Q: The target is an acyl-CoA thioesterase from Sphingomonadaceae.

Target sequence: MNGHIFGGWILSQMDIAAGIAAGVRAKGPVATIAIDGMKFLRPILLGDLLSVYADVRRVGNTSLTIDVEVMVQRRGTMEEMVVTQGVFVFVAIGEDGRPRPVPKE

Starting minibinder: MKLKVDLVDEKGRRLFYIVQDANGRIIIALRANGVPEEVIREAAEKALEAMIEAPGKDVVIRFTLKPDGKLETEKEVEN

Co-folded model of the target and the binder:
């Protein structure tokens, strides 16, 4: 342990944020189907204050593409820096557990 | 603002929060390694469910993390 946070943990937080964004847009359950373009730019340290931003980039017929960016503020500073970026793809899930169309608007 | 979620401990200290900004972007803020992942995921799932059940309304939720690991929920739907 070098005081760094394990990458799987941050990936999970990004998935959570993206899932909320996707689910709100889809007005219902979604499932993660792909994670793409992950960039781990800087380590995340214990005690960092993280801000995870998730924004809908594109809505397909049954899919949603979400941009995710993670910024940290190091303890004792006012500076924020980008530490991780990624693209998450979700599918909207119907009552039968299969893909369903994303509602317009 | 359409969604505001606070997770606090029994002393009222904030463990993390979720907000939706005016443009629909989701923002989650938390301390690294400050809260078990399963707790965060449960709170997020409940928040999403509340948003879906109250379309077009502001949803404000406070979760309190109890010592047994359960979340106590206070939910307000505005409008």
């Amino acid at each position: 342990m070098n005081g760094h946070i394990f990458g799987g943990w941050i990936l999970s937080q990004m998935d959570i944020a993206a899932g909320i964004a996707a689910g709100v847009r889809a007005k219902g359950p979604v499932a993660t189907i792909a994670i793409d373009g992950m960039k781990f730019l800087r380590p995340i340290l214990l005690g960092d204050l993280l801000s995870v931003y998730a924004d809908v980039r594109r809505v397909g017929n049954t899919s949603l593409t979400i941009d995710v960016e993670v910024m940290v503020q190091r303890r004792g500073t006012m500076e924020e820096m980008v530490v991780t970026q990624g693209v998450f793809v979700f599918v909207a899930i119907g009552e039968d557990g299969r893909p369903r169309p994303v509602p317009k608007e | 603002m359409k969604l505001k979620v606070d997770l606090v401990d029994e002393k009222g200290r904030r463990l993390f929060y979720i907000v939706q900004d005016a443009n629909g972007r989701i923002i989650i803020a938390l301390r690294a390694n400050g809260v078990p992942e399963e707790v965060i995921r449960e709170a997020a799932e409940k928040a999403l469910e509340a948003m879906i059940e109250a379309p077009g309304k502001d949803v404000v939720i406070r979760f309190t993390l109890k010592p047994d690991g359960k979340l106590e929920t206070e939910k307000e739907v505005e409008n």

All structures and binding effects here are model predictions, and experiments might show something different.

The first step combines Ile26→Gln and Asn33→Ser. The binder's Ile26, on its third strand, rests against target Ile20 and Ala21, and its loop residue Asn33 touches target Leu46. Good or bad for predicted binding?

A: Very bad. Gln26 keeps those neighbors and a backbone hydrogen bond to target Ala54, Ser33 only grazes Leu46, and binder Arg41 loses its hydrogen bond to target Ser12. A polar amide probably suits that greasy patch poorly, though neither mutation is isolated.

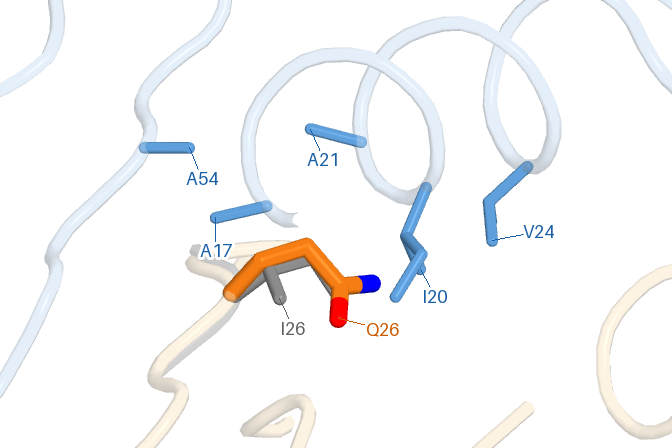
Ile26→Gln near target Ile20, Ala21 and Ala54, with the old side chain gray, the new one orange and target residues blue. In every panel, a dashed line is a polar contact in that particular model; only those that persist from model to model count as bonds in the text.

Q: Binder Ala32, in the loop, touches target Ile5 and Trp9, while Leu48, in the first helix, meets target Gly23 and Val24. Are Ala32→Gln and Leu48→Tyr together likely to strengthen binding?

A: No, they are predicted to weaken it. Gln32 leaves Ile5 and reaches target Ile44, Leu46 and Leu50. Tyr48 trades Val24 for a hydrogen bond to the target's Gly28 backbone, and binder Ala44 loses target Ile20. Either larger side chain may disturb the fit.

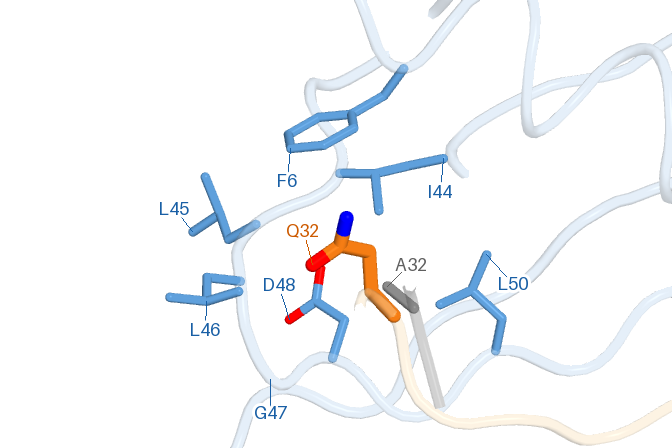
Ala32→Gln beside target Ile44, Leu46 and Leu50.

Q: The binder's helical Glu37 hydrogen-bonds to target Ser12. What is the expected affinity change for Glu37→Asn?

A: None to speak of. Asn37 bonds to target Trp9 and Gln13 instead, perhaps offsetting the loss of both Glu37's and Arg41's bonds to Ser12.

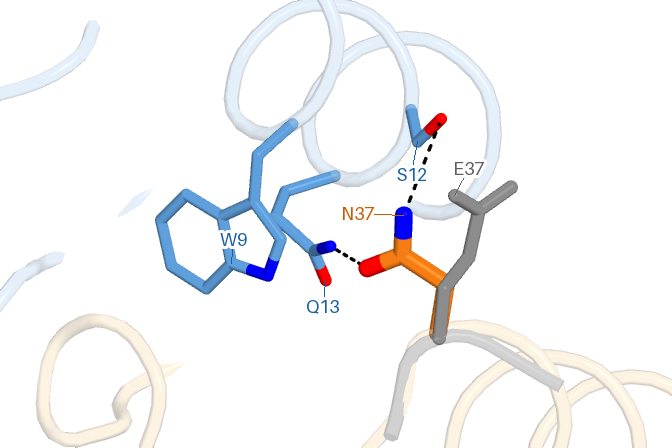
Glu37→Asn among target Trp9, Ser12 and Gln13.

Q: Leu30, on the binder's third strand, lies against target Trp9. Does Leu30→Trp render the binder less effective in the predictions?

A: Yes, far less. Trp30 keeps Trp9 and the backbone bond to target Leu50, and adds target Gln13 and Val52. Its bulky ring probably crowds the site despite the added contacts.

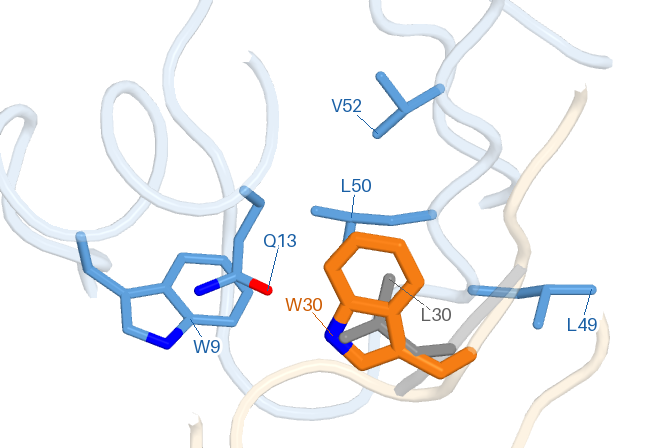
Leu30→Trp near target Trp9, Gln13 and Val52.

Q: Binder Arg31 hydrogen-bonds to the target's Gly47 backbone and leans on target Leu49, while Asn33 touches Leu46. With Arg31→Val and Asn33→Ser, would the binder be expected to lose grip?

A: Yes, its modelled grip loosens. Val31 merely touches Gly47 and Ser33 has no lasting contact, although binder Ala32 gains a backbone bond to Gly47. Losing arginine's reach and hydrogen bond may matter, but the serine could contribute.

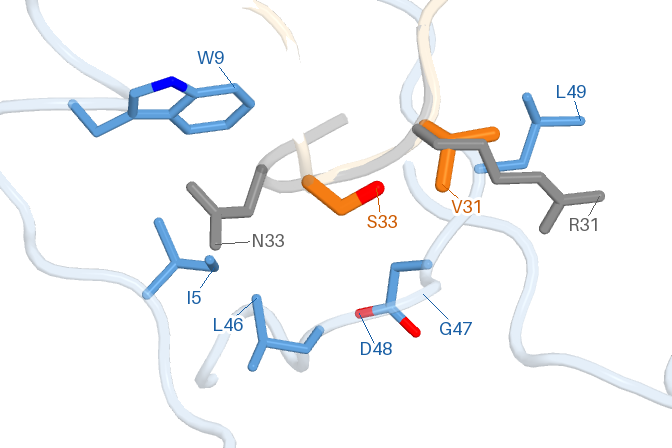
Arg31→Val and Asn33→Ser near target Leu46, Gly47 and Leu49.

Q: Next, Arg31→Tyr replaces that same partner of Gly47 and Leu49, and Ala44→Leu changes a binder helix residue touching target Ile20. Could they weaken the interaction?

A: Yes, the prediction is far worse. No reliable bound arrangement emerges, so there are no contacts to explain it or to separate the two mutations.

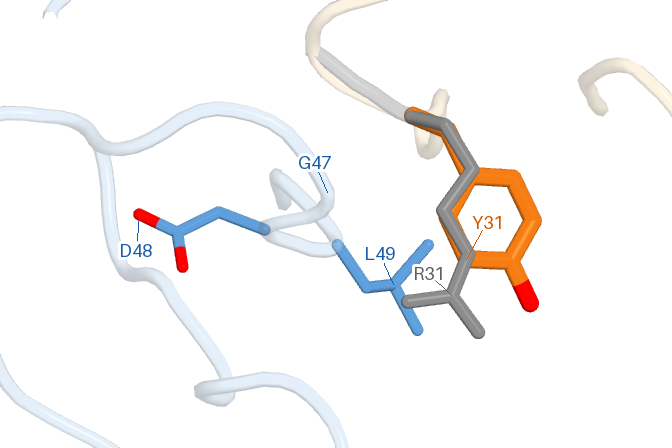
Arg31→Tyr beside target Gly47, Asp48 and Leu49.

Q: Binder Leu48 sits against target Gly23 and Val24. Is Leu48→Ala predicted to be good or bad for binding?

A: Neither. Ala48 only brushes Val24, which suggests leucine's bulk adds little net benefit here.

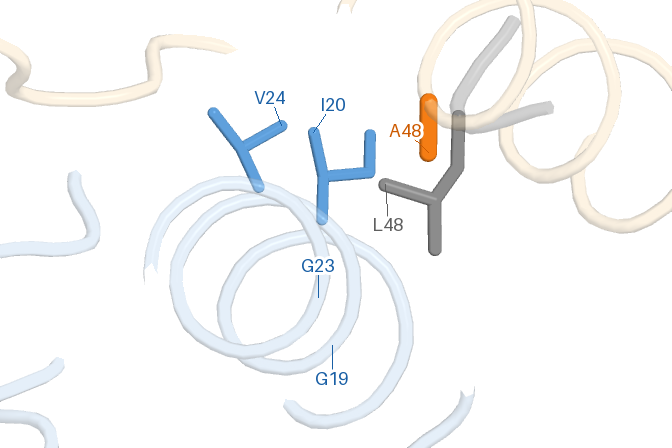
Leu48→Ala facing target Gly23 and Val24.

Q: Ile28, on the binder's third strand, contacts target Ile16 and Ala17. Is Ile28→Val likely to strengthen binding?

A: No, it is predicted to be neutral. Val28 loses Ile16 but keeps Ala17 and the backbone bond to target Val52, which apparently suffice.

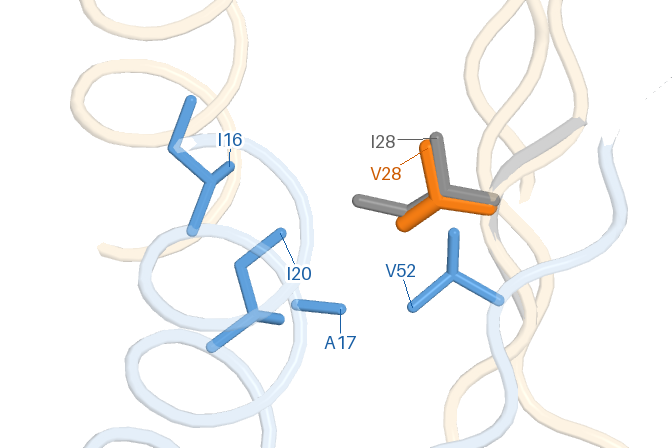
Ile28→Val near target Ile16, Ala17 and Val52.

Q: Val19, on the binder's second strand, has no persistent target contact. What affinity change is expected from Val19→Lys?

A: Essentially none. Lys19 also stays clear of the target, so its charge probably has little to act on.

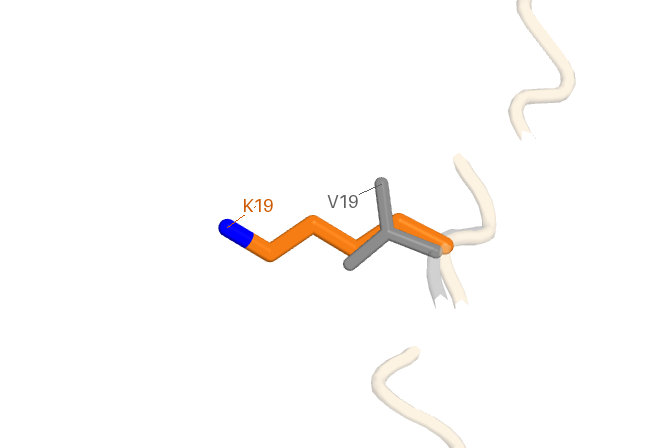
Val19→Lys, with no target residue close enough to be drawn.

Q: Back at binder Leu48, against target Gly23 and Val24, does Leu48→Asn make the modelled binder less effective?

A: Yes, less effective. Asn48 touches only Gly23. Since alanine is tolerated, the likely trouble is placing a polar amide against a nonpolar surface, more than losing bulk.

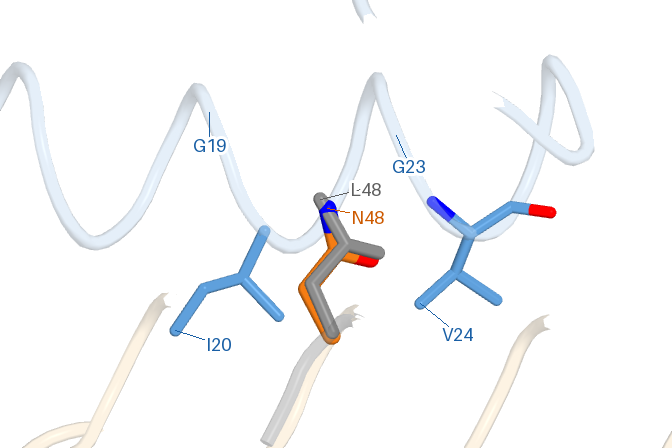
Leu48→Asn beside target Gly23 and Val24.

Q: If that same leucine by Gly23 and Val24 underwent Leu48→Val, would the binder be predicted to lose grip?

A: No, its predicted grip tightens. Val48 lies against target Ile20 and Gly23. A compact, branched, nonpolar side chain seems to fit this helix face better than leucine, while filling space alanine leaves open. This becomes the parent sequence.

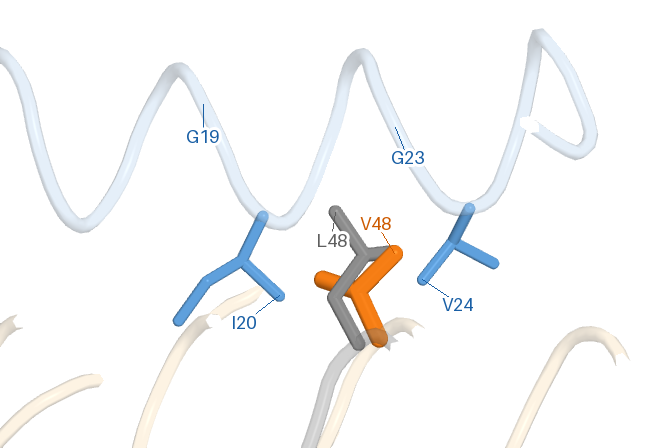
Leu48→Val near target Ile20, Gly23 and Val24.

Q: The binder's Ile27, on the third strand, rests on target Tyr53, and its helical Ile40 on target Ile16. Could Ile27→Arg with Ile40→Thr weaken the interaction?

A: Unlikely; the pair is predicted to strengthen it. Both keep their old neighbors, while Arg27 hydrogen-bonds to target Ser51 and Thr40 to target Gln13. Binder Arg25 also gains a salt bridge to target Asp55, Ile26 reaches target Ala17, and Leu30 reaches Gln13. Adding polar partners without sacrificing packing plausibly helps, though the credit is shared. Both mutations join Val48 in the parent sequence.

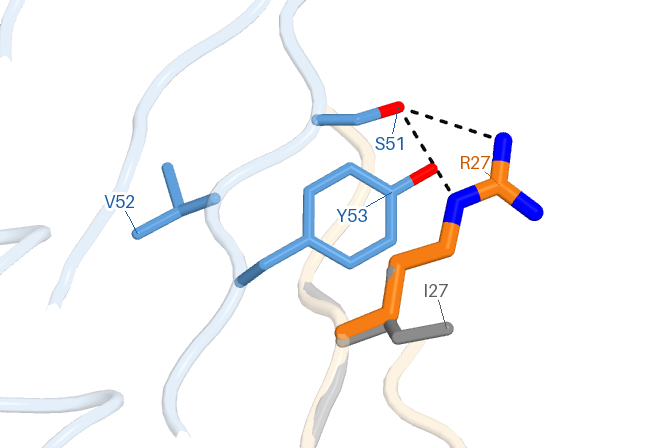
Ile27→Arg beside target Ser51, Val52 and Tyr53.

Q: Binder Gln20, on the second strand, grazes target Val24, and Ile28 now touches Ala17. Good or bad for predicted binding: Gln20→Met with Ile28→Met?

A: Neither good nor bad. Met20 settles against Val24 and Met28 adds target Gln13 and Val52, but the salt bridge from binder Arg25 to Asp55 disappears. Gains and losses may cancel.

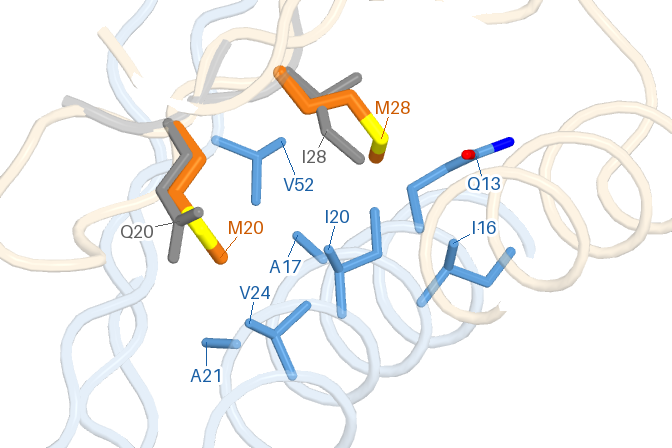
Ile28→Met and Gln20→Met near target Gln13, Ala17, Val24 and Val52.

Q: Asp21, on the binder's second strand, has no stable target contact, and its Asn33 now touches target Ile5. Are Asp21→Ser and Asn33→Gly likely to strengthen binding?

A: No, the prediction is about level. Ser21 also lacks a partner, Gly33 skims target Ile5, Trp9 and Leu46, and binder Ala32 gains a backbone bond to Gly47. Neither original side chain seems essential.

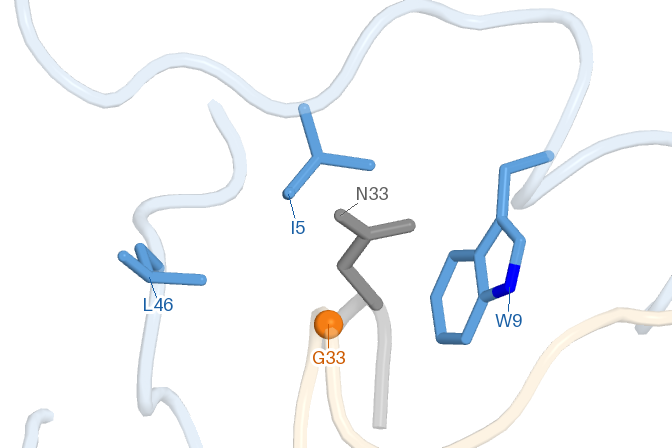
Asn33→Gly near target Ile5, Trp9 and Leu46.

Q: Binder Leu30 lies against target Trp9 and Gln13. What is the expected affinity change for Leu30→Met?

A: Little or none. Met30 keeps both contacts and the backbone bond to Leu50. A flexible chain of roughly leucine's size presumably fits where tryptophan struggles.

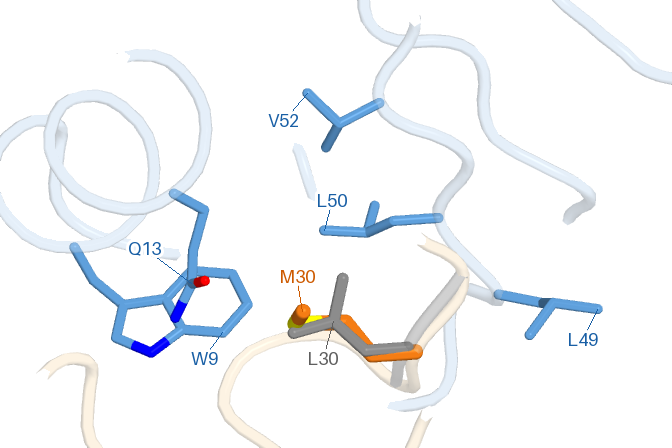
Leu30→Met beside target Trp9, Gln13 and Leu50.

Q: Does Asn33→Gly alone, removing the binder side chain that touches target Ile5, reduce predicted effectiveness?

A: No, it is about equally effective. Gly33 again skims Ile5, Trp9 and Leu46, and the new backbone bond between binder Ala32 and target Gly47 may compensate.

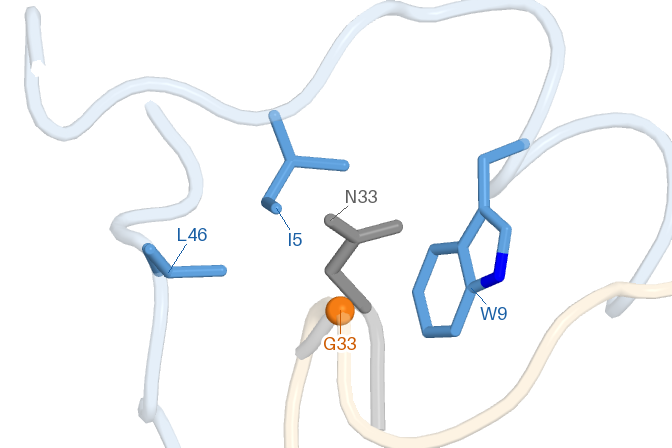
Asn33→Gly alongside target Ile5, Trp9 and Leu46.

Q: The binder's helical Arg41 forms a salt bridge with target Asp15 and leans on target Ile16. Would Arg41→Ile be expected to loosen its grip?

A: Yes, the computed grip loosens. Ile41 keeps Ile16 but cannot pair with Asp15. Binder Leu30 loses its contact with Gln13, Thr40 its hydrogen bond to Gln13, and Val35 its backbone bond to Trp9. New contacts from binder Ala32 to Trp9 and Asn33 to Leu46 do not make up for this, so the charge pair probably helps position the helix.

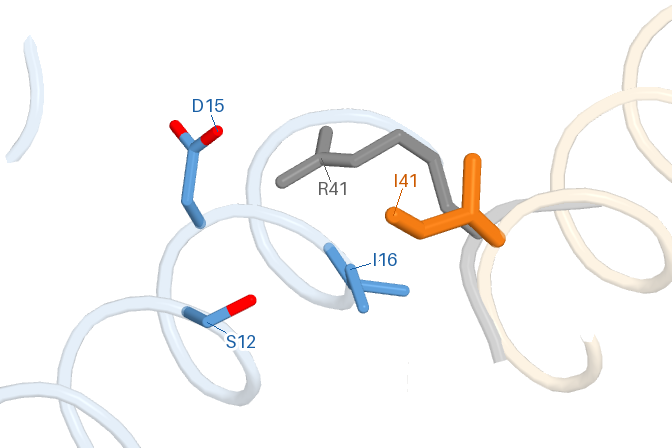
Arg41→Ile near target Ser12, Asp15 and Ile16.

Q: Binder Asn33 touches target Ile5, and Glu37 hydrogen-bonds to target Ser12. Could Asn33→Met with Glu37→Ser weaken the interaction?

A: Unlikely; predicted binding stays similar. Met33 lies against target Phe6, Trp9 and Leu46, while Ser37 loses the hydrogen bond and only brushes its neighbors. The changes may offset each other, or both positions may simply be tolerant.

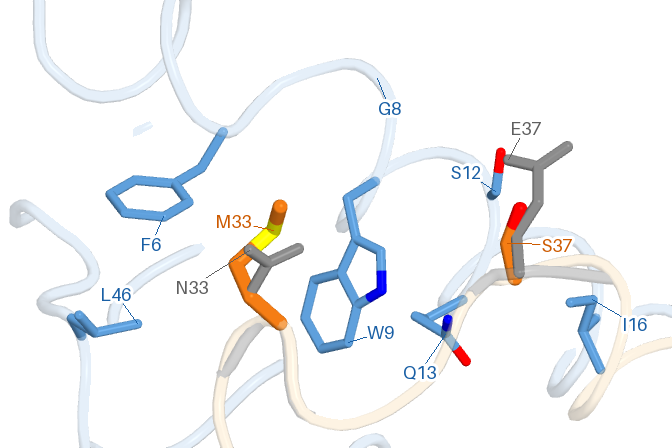
Glu37→Ser and Asn33→Met near target Phe6, Trp9, Ser12 and Leu46.

Q: Binder Arg27 hydrogen-bonds to target Ser51 and rests on Tyr53. Is Arg27→Ser good or bad for predicted binding?

A: Neither. Ser27 keeps Tyr53 and loses the bond to Ser51, which therefore seems dispensable. This hints that Thr40 matters more in the earlier pair, though Ile40→Thr is never tested alone.

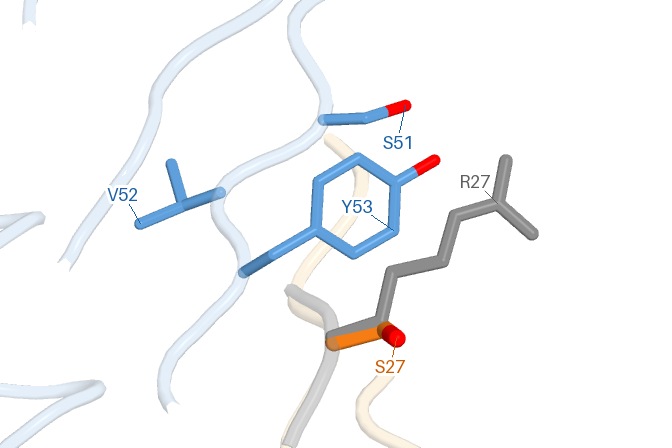
Arg27→Ser beside target Ser51 and Tyr53.

Q: Which design is best overall?

A: The parent sequence carrying Ile27→Arg, Ile40→Thr and Leu48→Val. It is predicted to bind far better than the starting design, with a confidently modelled interface.

Final sequence: MKLKVDLVDEKGRRLFYIVQDANGRIRIALRANGVPEEVTREAAEKAVEAMIEAPGKDVVIRFTLKPDGKLETEKEVEN

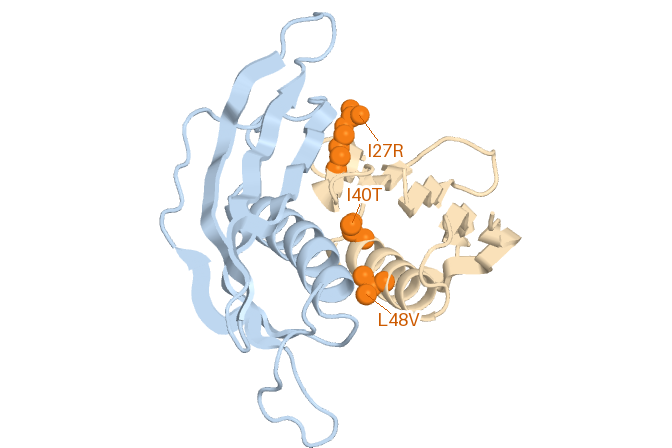
The final complex, with the target pale blue, the binder pale orange and the side chains that differ from the start as orange spheres.

Q: What does this target want from a binder?

A: The predictions favor a strand and a helix working together. Binder residues 26, 28, 30 and 32 make backbone hydrogen bonds to target Ala54, Val52, Leu50 and Asp48, respectively. Medium-sized nonpolar side chains suit this strand: isoleucine at 26, isoleucine or valine at 28, and leucine or methionine at 30. Arg31 appears worth keeping for its reach to target Gly47, although the evidence for both 26 and 31 comes from paired mutations.

On the binder's helix, they favor Arg41 opposite target Asp15, a small hydrogen-bonding residue like Thr40 by target Gln13, and compact, nonpolar Val48 against target Ile20, Gly23 and Val24. Binder positions 19, 21, 27, 33 and 37 appear more forgiving.

They disfavor tryptophan at binder position 30, asparagine at 48 and losing the positive charge at 41. Less certainly, they disfavor glutamine at 26 or 32, leucine at 44 and tyrosine at 48. Side chains that match the available space and local polarity fare better in these models than those that merely touch more of the target.